We began with a 72-residue minibinder and its target, PilX5 from Enterobacterales.

Target: MTNIYKQGNSYISDFTSNPEGALSSQAKNLFSKYGAFDMCNTGYERNDNLCKARIVSTAASIEQGNEINKQLSSAMSQIQSLSSRIEASKDIKESQDLANALQAQSLKMQAIKMQYDVWNNKNKADHEMLVTQEQEAFIKQQKEAEPLTFD

Starting design: MSAPRRRLLPPLTPIRRIVLPMYDGVGETSDDSDDDAFDEIRRLLARFLRLIDRVEAAVDARADGDDDDDDD

The two are predicted to dock like this:
Amino acid sequence: MTNIYKQGNSYISDFTSNPEGALSSQAKNLFSKYGAFDMCNTGYERNDNLCKARIVSTAASIEQGNEINKQLSSAMSQIQSLSSRIEASKDIKESQDLANALQAQSLKMQAIKMQYDVWNNKNKADHEMLVTQEQEAFIKQQKEAEPLTFD
Amino acid sequence: MSAPRRRLLPPLTPIRRIVLPMYDGVGETSDDSDDDAFDEIRRLLARFLRLIDRVEAAVDARADGDDDDDDD
Repeated sequence: MTNIYKQGNSYISDFTSNPEGALSSQAKNLFSKYGAFDMCNTGYERNDNLCKARIVSTAASIEQGNEINKQLSSAMSQIQSLSSRIEASKDIKESQDLANALQAQSLKMQAIKMQYDVWNNKNKADHEMLVTQEQEAFIKQQKEAEPLTFD
Repeated sequence: MSAPRRRLLPPLTPIRRIVLPMYDGVGETSDDSDDDAFDEIRRLLARFLRLIDRVEAAVDARADGDDDDDDD
């Protein structure tokens, strides 16, 4: 199964290094799906690029969360199916084989937990990094901006 | 004089040990309540814990039923 969050980090680099015309199809699809380019069109290129990177990072995080949901739902269905088969079995050897299959679900759950932990921790780290970059771009924008006029 | 019935840990105990910390930790790492992805995961994990409880109860009921029907 694909780890979209890992691809989302690549998308942040794509936006900060490659303007819209060079975006990958995956980054364009995420950005179009979440529909926010108008909010990132302020005329300040660095701020606009960081705004787009924030939206793609958020979209990639949402897509990875959906993937984790799918994996959890699949594991739930497999556990329910195994439980029904244990209840229906009259053969002690079959019941032990089914219990071993339930134990194998524990290994699958460990893999899902690893993806969840990475996703959860990196969401916070990516958010803090983007906030810092936006603050630096805002400070640079203030240094380079024209003074407000009275008009 | 009966031998103790061999009782394995419920097959879902290792899975519960994985899911419960995920459910408990989801609110601590989220810094904003309008993050829909965290909310969906939290609700799914709660349903997962209830499924685990239901499956363990069904497995226990089958094991007890088999033994309890030996009415002597």

The binder had two helices joined by a loop, and it had no well-defined position on the target. All the complexes here were modelled, so structures and binding outcomes alike are predictions rather than measurements. Each variant was built on the best design so far, the current lead, and compared with it.

## Variant 1: M22I and S30A

Against the target, M22I in the first helix and S30A in the loop made for a worse predicted binder. With no reliable placement before or after, contacts could not explain why.

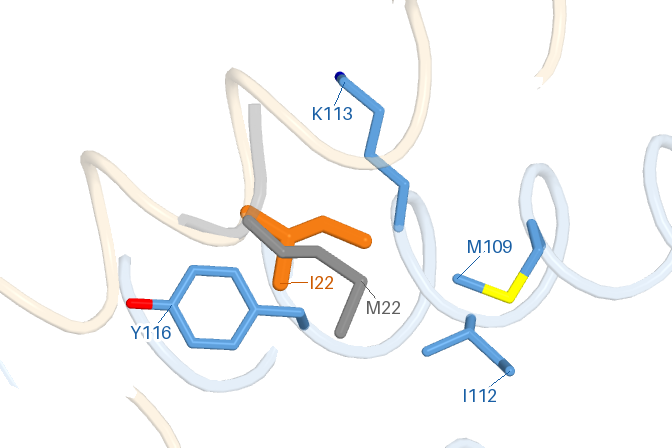
M22I near target M109, I112, K113 and Y116, with the old binder overlaid, the old side chain gray, the new one orange and target residues blue. Dashes in these pictures mark polar contacts in a single prediction; the text counts only contacts that most of the models share.

## Variant 2: M22L

In terms of predicted binding, M22L was a step backward from the current lead. Leucine kept this first-helix position hydrophobic while adding a branch, and the binder's placement stayed uncertain.

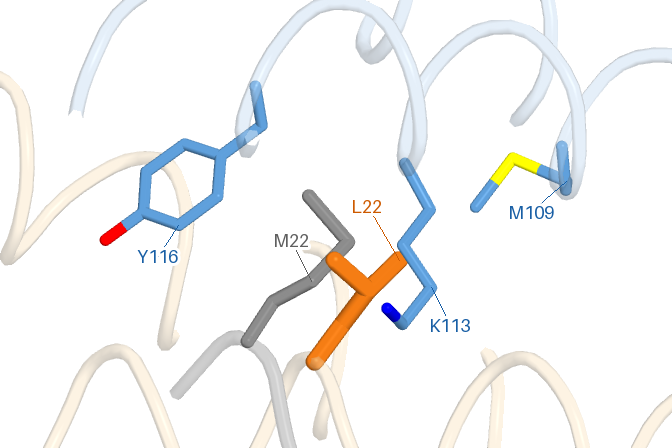
M22L beside target M109, K113 and Y116.

## Variant 3: L12F and E40N

The predicted effect of L12F with E40N was unfavorable for binding. The first helix gained a ring and the second lost a negative charge, but no dependable interface emerged.

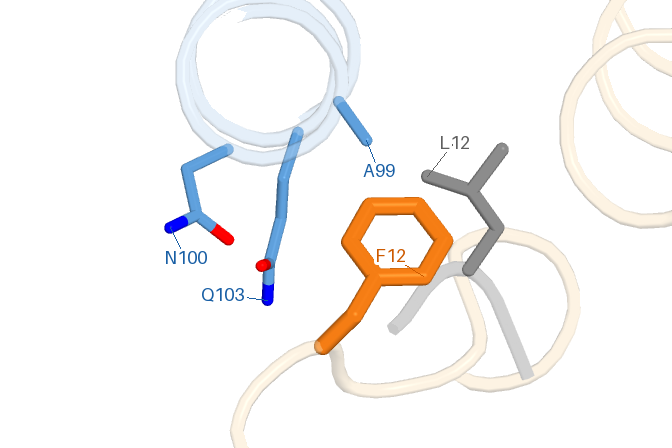
L12F near target A99, N100 and Q103, with the old binder overlaid.

## Variant 4: F48E

F48E made for a worse binder in the model. It put a charge in place of a hydrophobic ring on the second helix, and the complex remained unsettled.

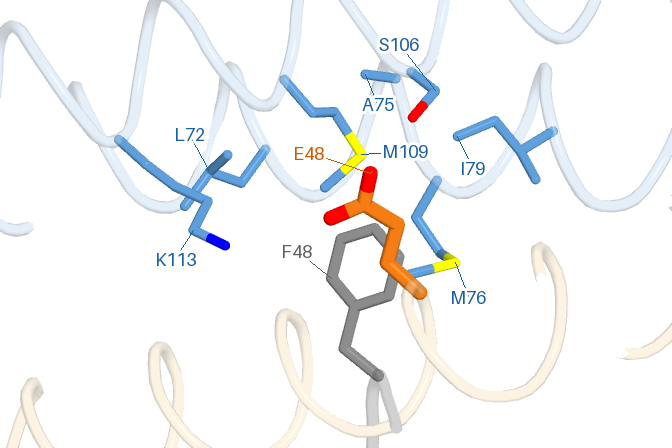
F48E with target L72, A75, M76, I79 and M109.

## Variant 5: R62L

R62L was a predicted step backward. Trading arginine for leucine late in the second helix left us, again, without trustworthy contacts to interpret.

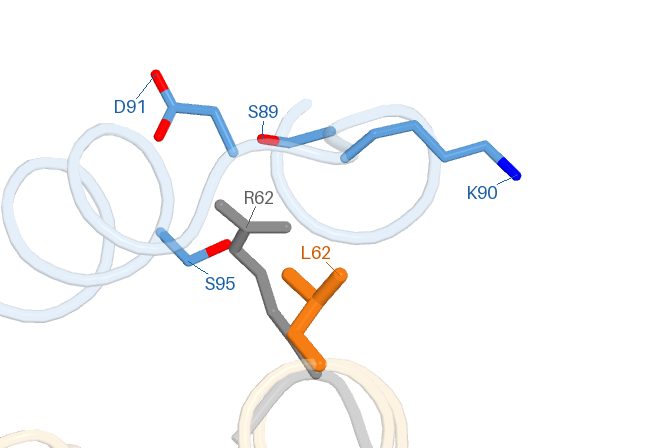
R62L near target S89, K90, D91 and S95, with the old binder overlaid.

## Variant 6: I15F and E40R

Together, I15F and E40R were computed to be unfavorable for binding. A larger side chain on the first helix and a reversed charge on the second still gave no clear docking site.

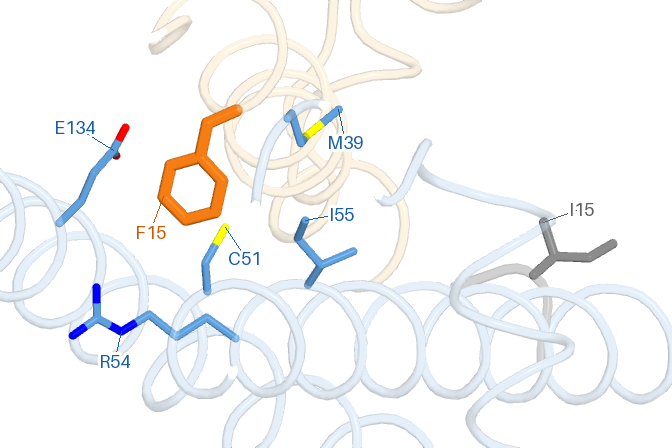
I15F near target M39, C51, R54, I55 and E134, with the old binder overlaid.

## Variant 7: L12D

Against PilX5, L12D made for a poorer predicted binder. Aspartate is charged and a weak helix former, but the placement was too doubtful to tie either property to the result.

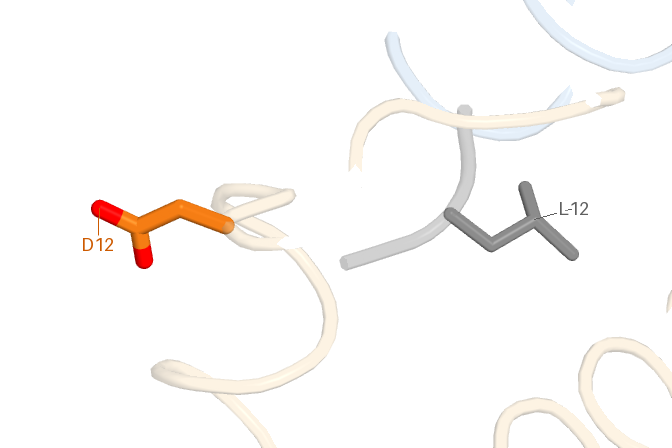
L12D with the old binder overlaid and no target residue near enough to draw.

## Variant 8: P4L

In predicted binding, P4L was a large improvement, and it became the current lead. The binder now had a definite position along the target's helices. Yet L4 only grazed target S95, so its own contact hardly explained the gain. Proline lacks a backbone NH and restricts the chain's shape, and replacing it may have let the start of the first helix settle against the target.

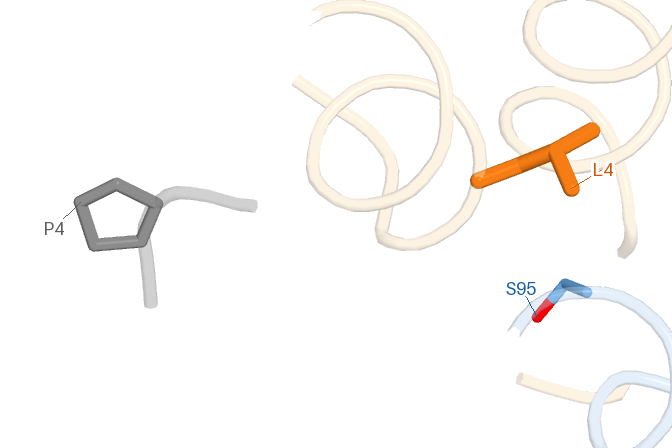
P4L beside target S95, with the old binder overlaid.

## Variant 9: L51G and R62Q

The predicted effect of L51G with R62Q was strongly unfavorable, and the binder lost its defined position. L51 had rested against target M76, I79 and Q80. Binder R62 had lain against target S89 and hydrogen-bonded to the backbone of I86 and S89. Glycine offers no side chain for packing, and glutamine has less reach than arginine, so either substitution could have undermined the second helix's hold.

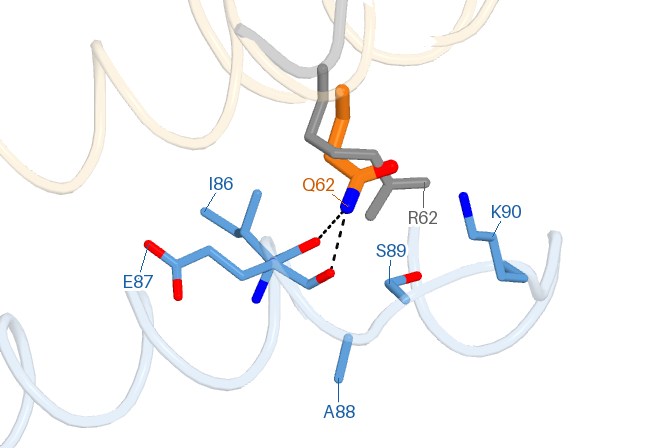
R62Q with target I86, E87, A88, S89 and K90.

## Variant 10: V26A

V26A made for an essentially unchanged binder in the model, and it was not kept. This loop residue stopped packing against target Y116 but retained its backbone hydrogen bond to it. Binder F38 and R62 also lost packing against target N123 and S89, respectively. The valine side chain seemed to contribute little.

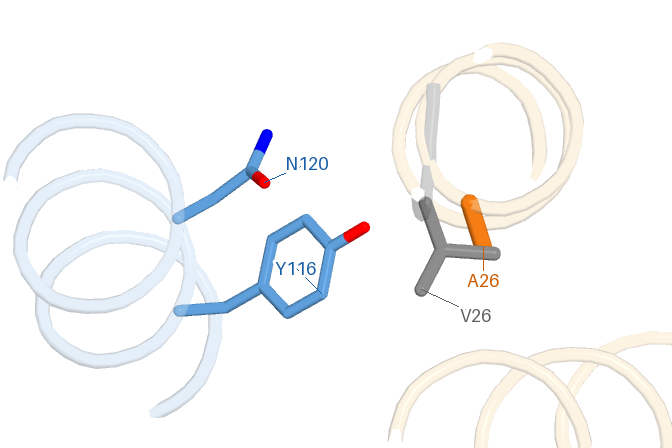
V26A beside target Y116 and N120.

## Variant 11: L8G and M22R

L8G with M22R was a large predicted step backward, leaving no reliable placement. L8 had nestled against hydrophobic target residues I86, L98 and A99. M22 had touched target K113 and Y116, with a backbone hydrogen bond to Y116. Glycine would leave the first patch uncovered, while arginine would bring a positive charge near the target's lysine. Either could have been responsible.

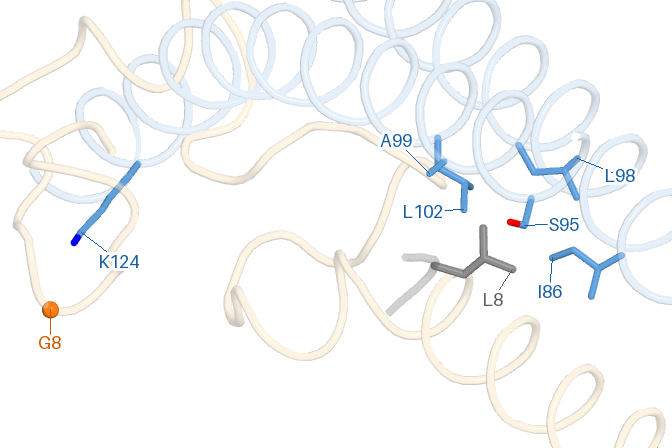
L8G near target I86, L98, A99 and L102, with the variant overlaid on the earlier design's pose.

## Variant 12: L51H

L51H was predicted to be unfavorable for binding. Histidine kept the contact with target Q80 but gave up M76 and I79, and binder L44 came away from target L72 and M76. A flat, polar ring was probably a poor match for this greasy stretch of helix.

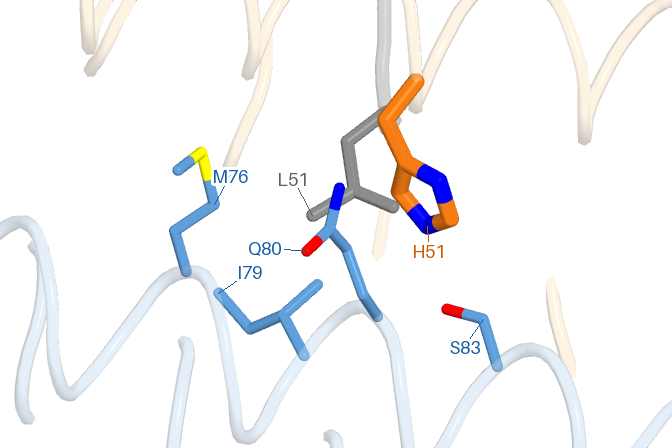
L51H with target M76, I79, Q80 and S83.

## Variant 13: M22L

M22L, now on the docked lead, made for a worse predicted binder. Leucine still met target K113 and Y116, but the backbone hydrogen bonds from binder positions 22 and 26 to Y116 disappeared. Binder F38 and L44 lost target N123 and L72, respectively, while binder A37 gained target W119. Leucine's shape may have nudged the binder into a less suitable fit.

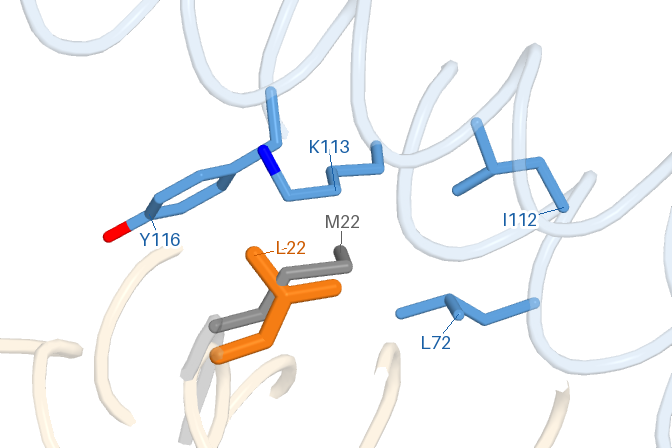
M22L with target L72, I112, K113 and Y116.

## Variant 14: A37V and F38Y

In terms of predicted binding, A37V with F38Y improved on the current lead, and both were carried forward. On the second helix, A37 had only brushed target W119, whereas valine packed against target I62, G65 and W119. F38 had rested on target W119 and N123. Tyrosine packed against target Y116, W119 and N120, and hydrogen-bonded to N120 and N123.

Valine plausibly filled spare room, while tyrosine's hydroxyl suited the asparagine amides, though we could not divide the credit. Nearby, binder D34 gained a hydrogen bond to target S61, binder E40 reached target N69, and binder I41 exchanged target I68 for Y116. Both backbone hydrogen bonds to target Y116 were lost, so they were apparently dispensable here.

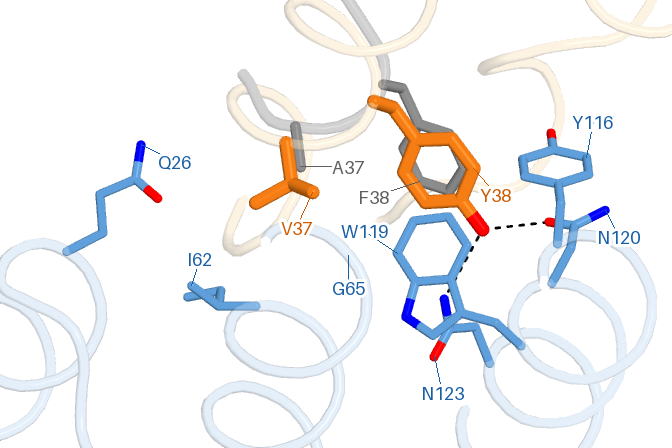
A37V and F38Y with target I62, G65, Y116, W119, N120 and N123.

## Variant 15: R7Q and L8H

The computed effect of R7Q with L8H was strongly unfavorable. R7 had packed against and hydrogen-bonded to target S95 and Q96, but glutamine just skimmed Q96. Histidine at position 8 made no lasting target contact, abandoning leucine's hydrophobic patch. Binder P11, I15 and V59 also lost packing, despite a new salt bridge between binder R54 and target E87. The pair seemed to loosen this whole end of the interface.

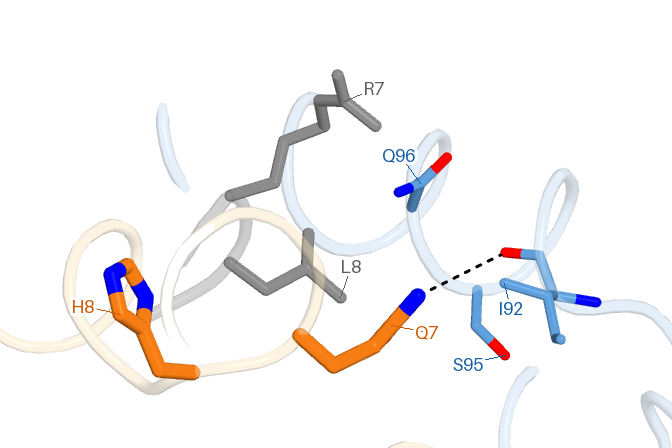
R7Q and L8H near target I92, S95 and Q96, with the old binder overlaid.

## Variant 16: F48Y

F48Y made for a better predicted binder and joined the current lead. The ring gave up target L72, held on to A75, M76, I79 and M109, and added a hydrogen bond to target Q105. Binder V19, I41 and I52 gained packing, while binder I15 lost target I79. Tyrosine probably suited this site because its ring covered hydrophobic surface while its hydroxyl found a polar partner.

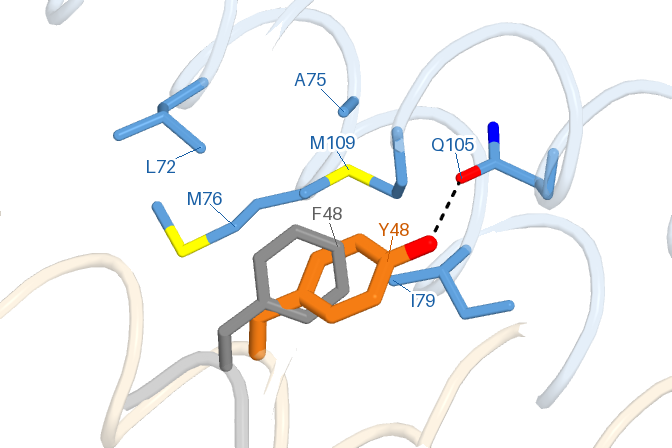
F48Y with target L72, A75, M76, I79, Q105 and M109.

## Variant 17: P14E and M22I

In predicted binding, P14E with M22I was neither a gain nor a loss, so the lead stood. Position 14 still only grazed target S106, and isoleucine preserved methionine's packing against target K113 and Y116. Binder R62 gained a hydrogen bond to the backbone of target I86, while binder L8 lost contact with that residue. Removing this proline brought no evident benefit, at least alongside M22I.

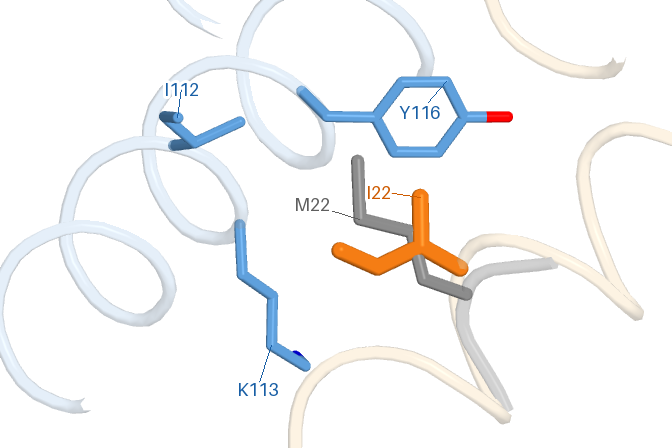
M22I with target I112, K113 and Y116.

## What the target favored

The best design was variant 16, carrying P4L, A37V, F38Y and F48Y. It had a confidently modelled interface and was predicted to bind far better than the start.

Final design: MSALRRRLLPPLTPIRRIVLPMYDGVGETSDDSDDDVYDEIRRLLARYLRLIDRVEAAVDARADGDDDDDDD

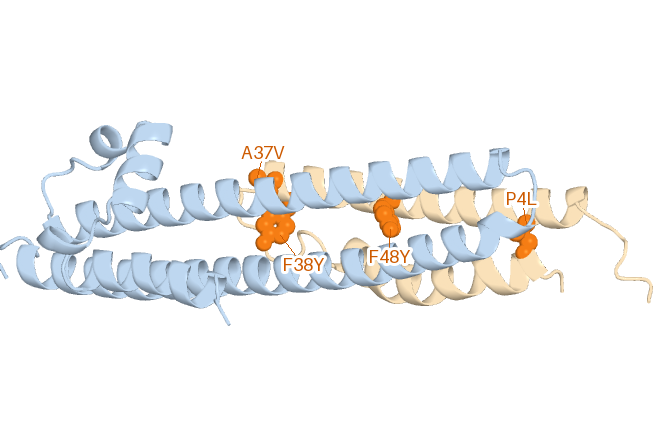
The final complex, with the target pale blue, the binder pale orange and the substituted side chains as orange spheres.

The predictions favored two binder helices laying hydrophobic side chains along the target's helices. On the first, L8 covered target I86, L98, A99 and L102, beside the hydrogen bonds from binder R7 to target S95 and Q96. Binder I18, V19 and M22 continued the stripe across target M109, K113 and Y116. Leucine was much preferred to proline at binder position 4, probably for the backbone's sake.

On the second helix, the models favored aliphatic side chains at 37 and 51, facing target W119 and the M76–I79 patch, respectively. They favored tyrosines at 38 and 48, where a ring could pack and a hydroxyl could reach target N120 and N123, or Q105. The long side chain of binder R62 reached the target's loop at S89.

The predictions argued against histidine at binder position 51, leucine at 22 and, from the undocked start, acidic residues at 12 or 48. With less certainty, because these substitutions came in pairs, they also disfavored glycine at 8 or 51, histidine at 8, arginine at 22, and shortening R7 or R62 to glutamine.